# Designing a minibinder against holo-[acyl-carrier-protein] synthase

The binder covered a mostly helical surface of holo-[acyl-carrier-protein] synthase from Gammaproteobacteria, where phenylalanine, leucine and isoleucine side chains lie among arginines and lysines.

Target sequence: MAVIIGIGVDIVDVNRIARLLDRFGYRFLRKILVEREFKAELSERRLAAYLAKQFAAKEAVSKALGTGVRAGVGFRSIKVLRDPYGKPYVELSGQAAEQAEMLGARFIHISLSDERDFAIAYATASSMI

Starting binder, 63 residues: EEEEEEELADLVIDLYLGVDDDDGDDEDKALFAKVLDYLASGEGPSPEERERLLEELRAAFNR

Predicted starting complex, target first:
């Protein structure tokens, strides 16, 4: 039986992401993403929307783990990847993995959506699927 | 000047990342809005404005 340990949600303004990307480019991108998460050949608008979704997802996961990003669980320790069918999934490392182990959170599930100006992410941390 | 630009970039990015979580400080949010307004202007901040922004940003991260 599934036991929900935590949930998290986050909503991100894509236009704010776009402004930071325009001003700081790769320097901003690398603060949020690791290389495995980079996507080549996106337009500036699609990259901003993608990054907004990744940021929202990582925030939602950190909330589901009960820490938030400021409590030592960094953005780069939460990877949001896509399987061959495009379904998002999460890999944890470092402090995020340690927190999940302490909580007994064996499964992280996420759902992502975006609309023109906003990206939203929802995450659950559970001991069972 | 180039070193200050790199420090400004790092502090602005770190401020944004801290402001966007649920428990962000209201002072940090106000500072971030001010920074975005400066960056959105076509001319950017004057040297005097940049130095003042750097001082405010450094203070925000020393709390």

Nothing was measured: all structures and outcomes here were computed. Each mutant was made from the best design so far, called the reference, and compared with it.

Mutant 1. When Ala9Asp, Leu17Trp and Phe32Leu were introduced, predicted binding declined, and the starting design remained the reference. In the binder's first helix, Ala9 had rested on target Phe24, and Leu17 on target Lys31, Ile32, Phe55 and Phe75; Phe32, in its second helix, had met target Arg16. The mutant could not be placed reliably, so a charge beside a ring or an oversized tryptophan were only possible causes.

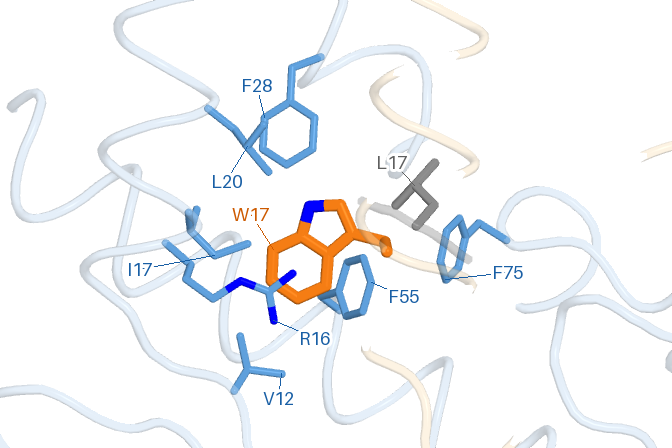
Leu17Trp near target Phe28, Phe55 and Phe75, with the old side chain gray, the new one orange and target residues blue. These views use one predicted model apiece and draw its polar contacts as dashes; the discussion ignores those that don't recur across predictions.

Mutant 2. With Tyr16Phe and Leu39Val, modelled binding improved, and both were kept. Binder Phe16 retained the tyrosine's contacts with target Arg16, Ile17, Leu20 and Phe55 and added Phe28, suggesting that this greasy site suited a ring without a hydroxyl. In the second helix, the shorter Val39 lost target Phe24 and only grazed Arg23, while binder Phe32 gained target Leu20.

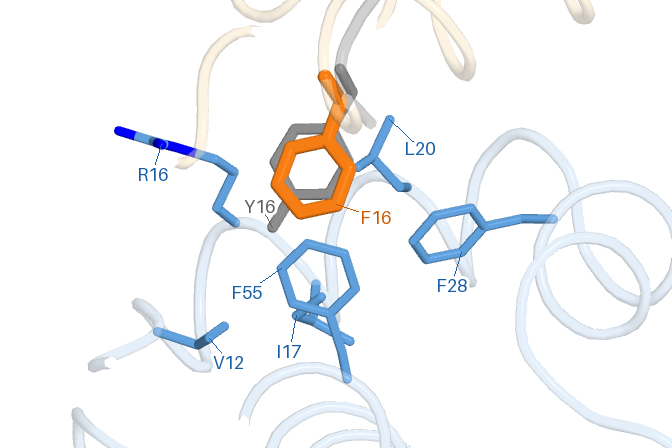
Tyr16Phe among target Arg16, Ile17, Leu20, Phe28 and Phe55.

Mutant 3. Asp20Ser, Asp21Gln and Leu36Phe together helped predicted binding, giving a new reference. Binder Ser20 stayed against target Phe55 while removing a negative charge near target Asp10, plausibly easing repulsion. In the following loop, Gln21 traded a salt bridge to target Lys63 for contact with Gly68 and Val69, including a hydrogen bond to the Val69 backbone. Binder Phe36 kept target Arg19 and Leu20 and added Arg16.

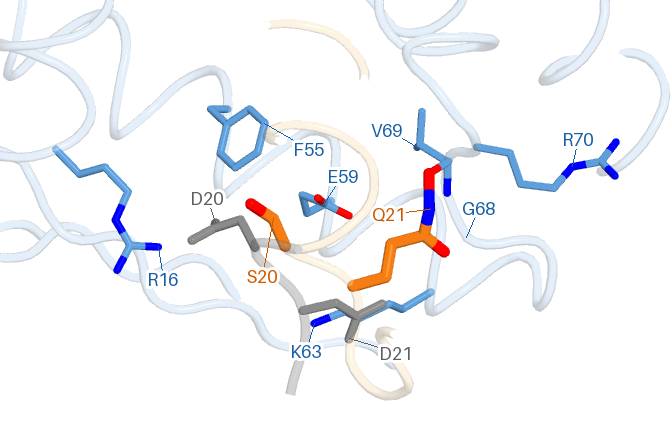
Asp20Ser and Asp21Gln near target Phe55, Lys63, Gly68 and Val69.

Mutant 4. The model suggested that Glu1Asn and Val12Ile left affinity higher than before, so both were carried forward. Binder position 1 had no lasting contact in either form, and position 12 lay against target Phe24 in both. Isoleucine's extra carbon may have covered that ring better, although binder Ala40 also gained contact with target Arg19.

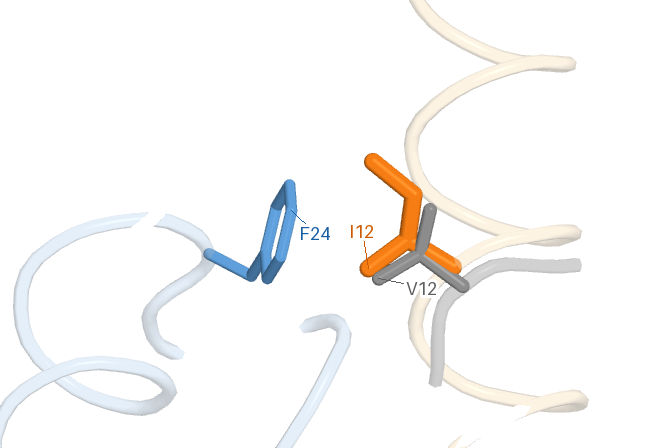
Val12Ile beside target Phe24.

Mutant 5. Glu6Ala, Gly18Lys, Gly24Ala and Tyr38Ala were predicted to give tighter binding than the reference, and all were kept. Binder Ala6 only brushed target Arg27, where glutamate had packed, and the other three new residues made no lasting contact. Binder Asp23 gained a salt bridge to target Arg70, while binder Leu17 and Ala40 drew away from target Ile32 and Arg19, respectively. These contacts did not clearly explain the gain.

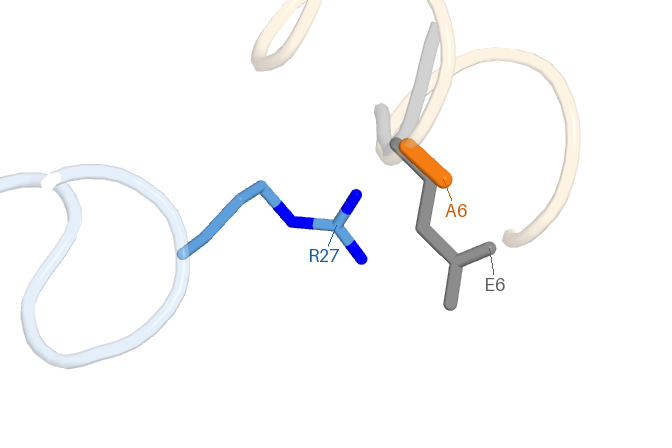
Glu6Ala beside target Arg27.

Mutant 6. After Ala9Gln and Gln21Phe, computed affinity was greatly reduced, and both were discarded. Binder Gln9 kept target Phe24 and added a hydrogen bond to Arg27. In the reference, Gln21 hydrogen-bonded to target Glu59 and the Val69 backbone; phenylalanine touched both residues, plus Phe75, but could form neither bond. Salt bridges from binder Asp22 and Asp23 to target Lys63 and Arg70 also vanished, suggesting that extra packing could not replace the loop's polar contacts.

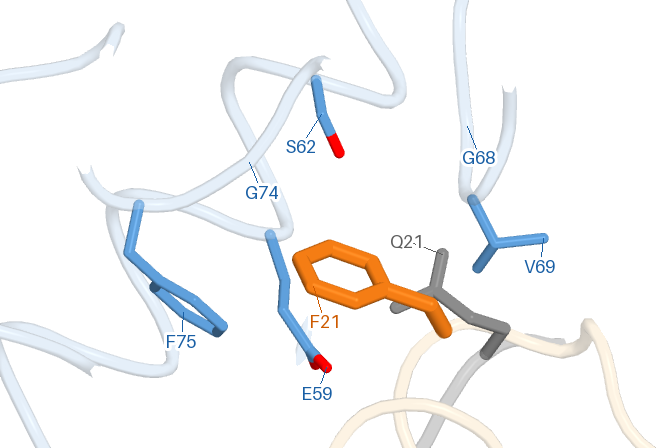
Gln21Phe near target Glu59, Val69 and Phe75.

Mutant 7. When Ala6Lys and Phe36Tyr were introduced, predicted binding held about steady, and the reference stood. Binder Lys6 reached target Arg27, while binder Tyr36 kept target Arg16 and Arg19 but lost Leu20. The effects may have cancelled, or both may have been small.

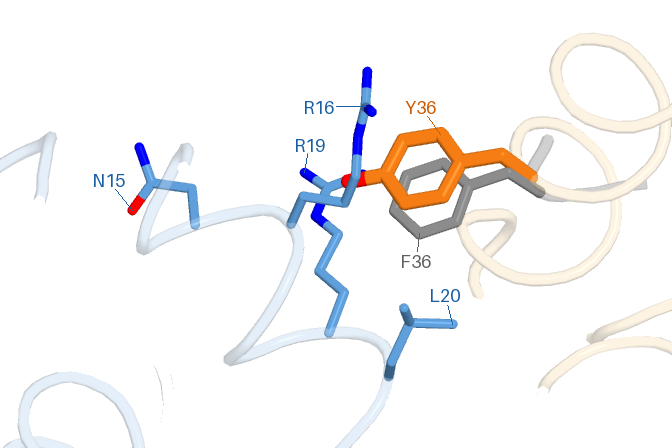
Phe36Tyr near target Arg16, Arg19 and Leu20.

Mutant 8. With Ala6Glu, Ile12Trp and Leu17Gln, modelled binding worsened sharply, and none was kept. No reliable placement emerged. Glutamate at binder position 6 had been tolerated earlier, so suspicion fell on the others: tryptophan may have crowded target Phe24, and glutamine put a polar amide where leucine had met target Phe55 and Phe75.

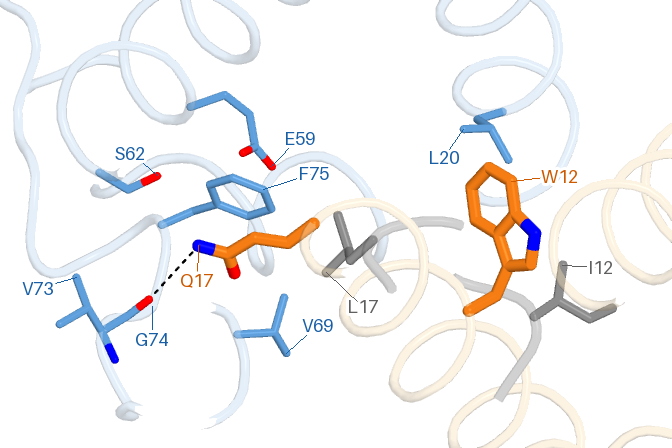
Leu17Gln and Ile12Trp with target Leu20, Glu59, Val69 and Phe75.

Mutant 9. Phe36His and Ala40Ser together hurt predicted binding and were dropped. Binder Phe36 had covered target Arg16, Arg19 and Leu20, whereas histidine reached only Arg19. Binder Ser40 lost alanine's faint contact with that same arginine. The smaller, more polar ring probably matched the leucine and the arginines' hydrocarbon stems less well.

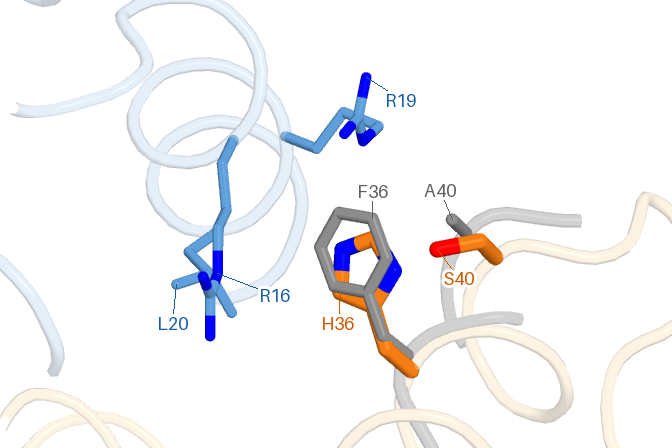
Phe36His and Ala40Ser near target Arg16, Arg19 and Leu20.

Mutant 10. The model suggested that Ala9Ser, Ile12Phe and Phe36Ile left affinity far lower than before, so the reference stood. Binder Ala9 and Ile12 had shared target Phe24, and added polarity and bulk may have spoiled that fit just as position 36 lost its ring. Without a dependable structure, the cause stayed uncertain.

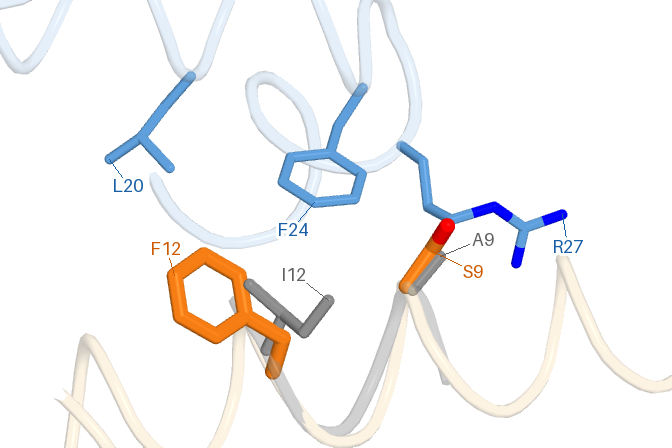
Ala9Ser and Ile12Phe near target Leu20, Phe24 and Arg27.

Mutant 11. Leu17Phe and Leu54Ile gave predicted binding probably indistinguishable from the reference, and were not kept. Binder Phe17 added target Lys31 and Ile32 to Phe55 and Phe75, while position 54, in the third helix, stayed off the interface. Binder Phe36 exchanged target Arg16 for Arg23 and Phe24. Broader contact did not by itself make a better design.

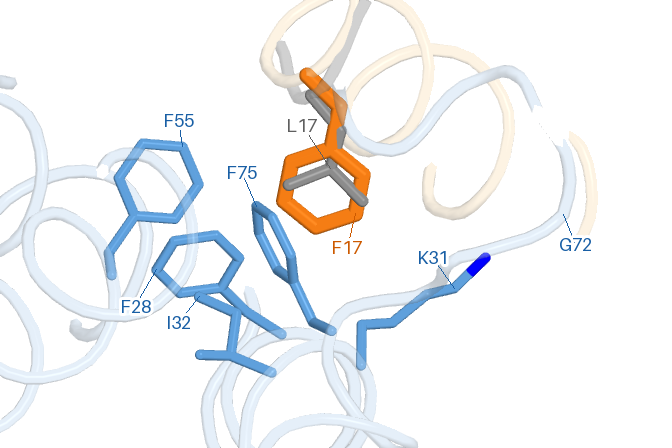
Leu17Phe among target Lys31, Ile32, Phe55 and Phe75.

Mutant 12. After Ala40Gln and Phe61Leu, computed affinity improved, and this became the reference. Binder position 40 went from grazing target Arg19 to grazing Arg23, and position 61, in the third helix, made no lasting contact. Binder Phe36 moved from target Arg16 to Arg23 and Phe24, but that shift had come without a gain in mutant 11, so the contacts left this result unexplained.

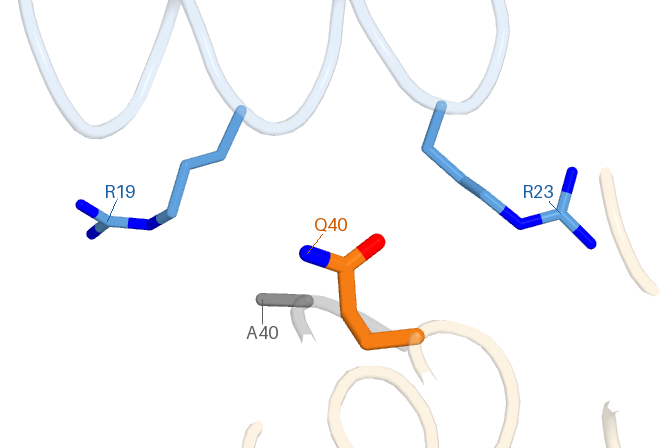
Ala40Gln near target Arg19 and Arg23.

Mutant 13. When Ile12Phe, Ile13Tyr and Gln21Arg were introduced, predicted binding declined steeply, and all were discarded. Binder Ile13 had nestled among target Phe24, Arg27, Phe28 and Lys31, with its neighbour Ile12 also on Phe24. Two rings may have overfilled this space, and arginine may have disrupted the loop's hydrogen bonds, but the mutant's placement was too uncertain to tell.

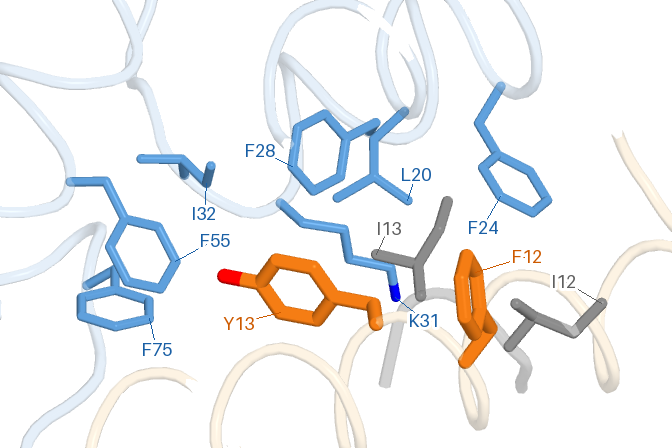
Ile13Tyr and Ile12Phe near target Phe24, Phe28 and Lys31.

Mutant 14. With Ala9Leu, Phe16Asn, Ser20Phe and Val39Asp, modelled binding worsened greatly, and the reference stood. Binder Asn16 touched only target Leu20 and Phe24, while binder Phe20 took over much of the old ring's site, including target Arg16, Ile17 and Phe55. The binder shifted: its Leu9 gained target Arg27, but its Leu17 left target Phe75, and its Asp39 lacked valine's backbone hydrogen bond to target Arg23. Losing the ring at position 16 was a plausible cause, though not isolated.

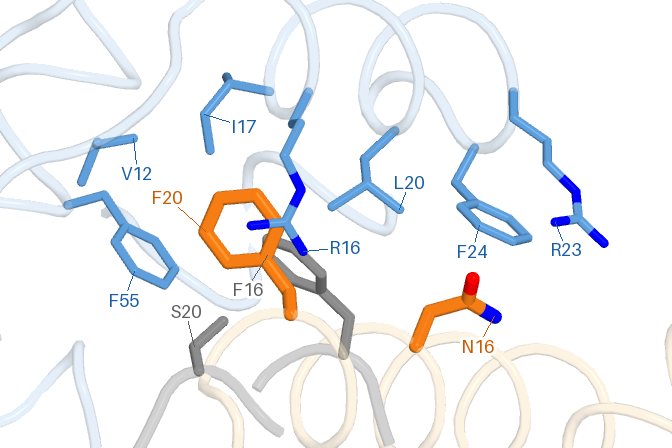
Phe16Asn and Ser20Phe near target Arg16, Ile17, Leu20, Phe24 and Phe55.

Mutant 15. Val19Thr and Asp37Ala neither helped nor hurt predicted binding, and were left out. Binder position 19 skimmed target Arg16 before and after, and position 37 had no steady partner, so there was probably little to gain or lose.

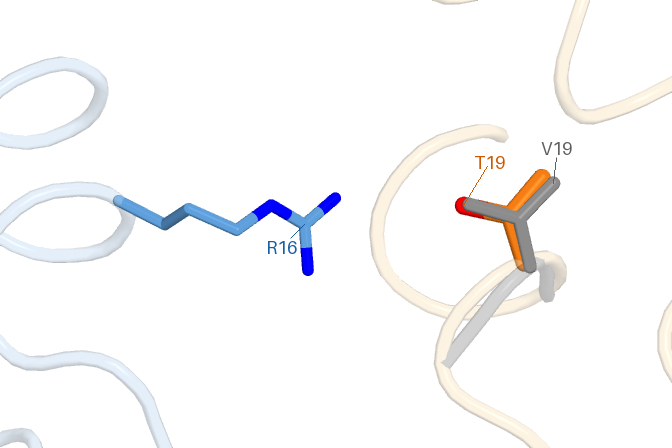
Val19Thr beside target Arg16.

Mutant 16. The model suggested that Phe36Tyr and Val39Gln left affinity lower than before, and neither was kept. Binder Tyr36 touched target Arg16 and hydrogen-bonded to Arg19 but gave up Leu20, Arg23 and Phe24. Binder Gln39 still hydrogen-bonded to target Arg23. Tyrosine had been tolerated in mutant 7, so either glutamine was costly or the newer reference had more packing to lose.

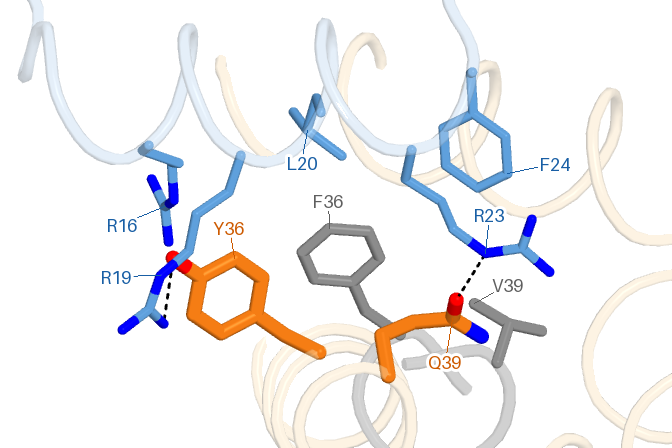
Phe36Tyr and Val39Gln near target Arg19, Leu20, Arg23 and Phe24.

Mutant 17. Leu17His and Gln21Phe were predicted to give much looser binding than the reference, and were dropped. Binder His17 left target Phe55 and took over glutamine's hydrogen bonds to target Glu59 and Val69, while binder Phe21 lay on target Lys63 and Gly68. Binder Ile13 lost target Phe24 and Arg27, suggesting that the first helix was less well seated.

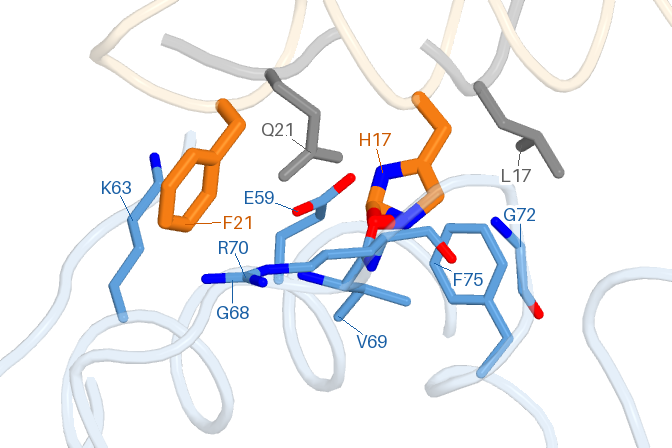
Leu17His and Gln21Phe near target Glu59, Lys63, Gly68, Val69 and Phe75.

The best design was mutant 12, which also carried the mutations of mutants 2 through 5. It was predicted to bind far better than the start, with a confidently modelled interface.

Final sequence: NEEEEAELADLIIDLFLKVSQDDADDEDKALFAKVFDAVQSGEGPSPEERERLLEELRAALNR

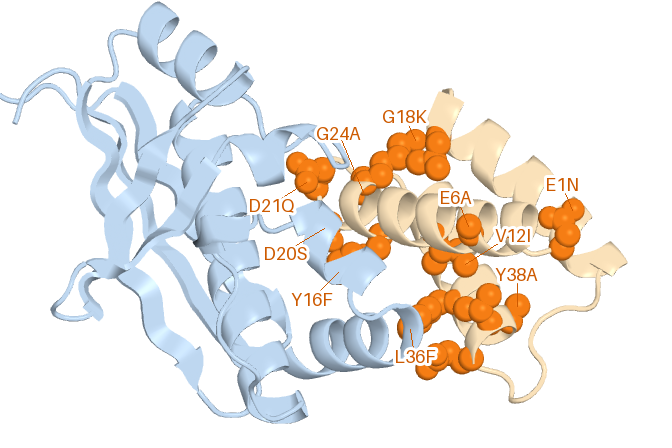
The final complex, with the target pale blue, the binder pale orange and side chains that differ from the start as orange spheres.

The predictions favored a nonpolar face on the binder's first helix: small Ala9 and branched Ile12 on target Phe24, Ile13 against target Phe24 and Phe28, Phe16 reaching target Leu20, Phe28 and Phe55, and leucine or phenylalanine at 17 against target Phe55 and Phe75. Alongside, binder Asp10 and Asp14 paired with target Arg27 and Lys31, though neither was varied. Further along the binder, they favored neutral Ser20, Gln21 hydrogen-bonding to target Glu59 and the Val69 backbone, and Phe36 spanning target Arg19, Leu20, Arg23 and Phe24.

Designs fared worse with aromatic residues at binder positions 12, 13 or 21, asparagine at 16, tryptophan or polar residues at 17, and histidine or isoleucine at 36. These are the substitutions the predictions suggested avoiding, although each was seen only alongside other mutations.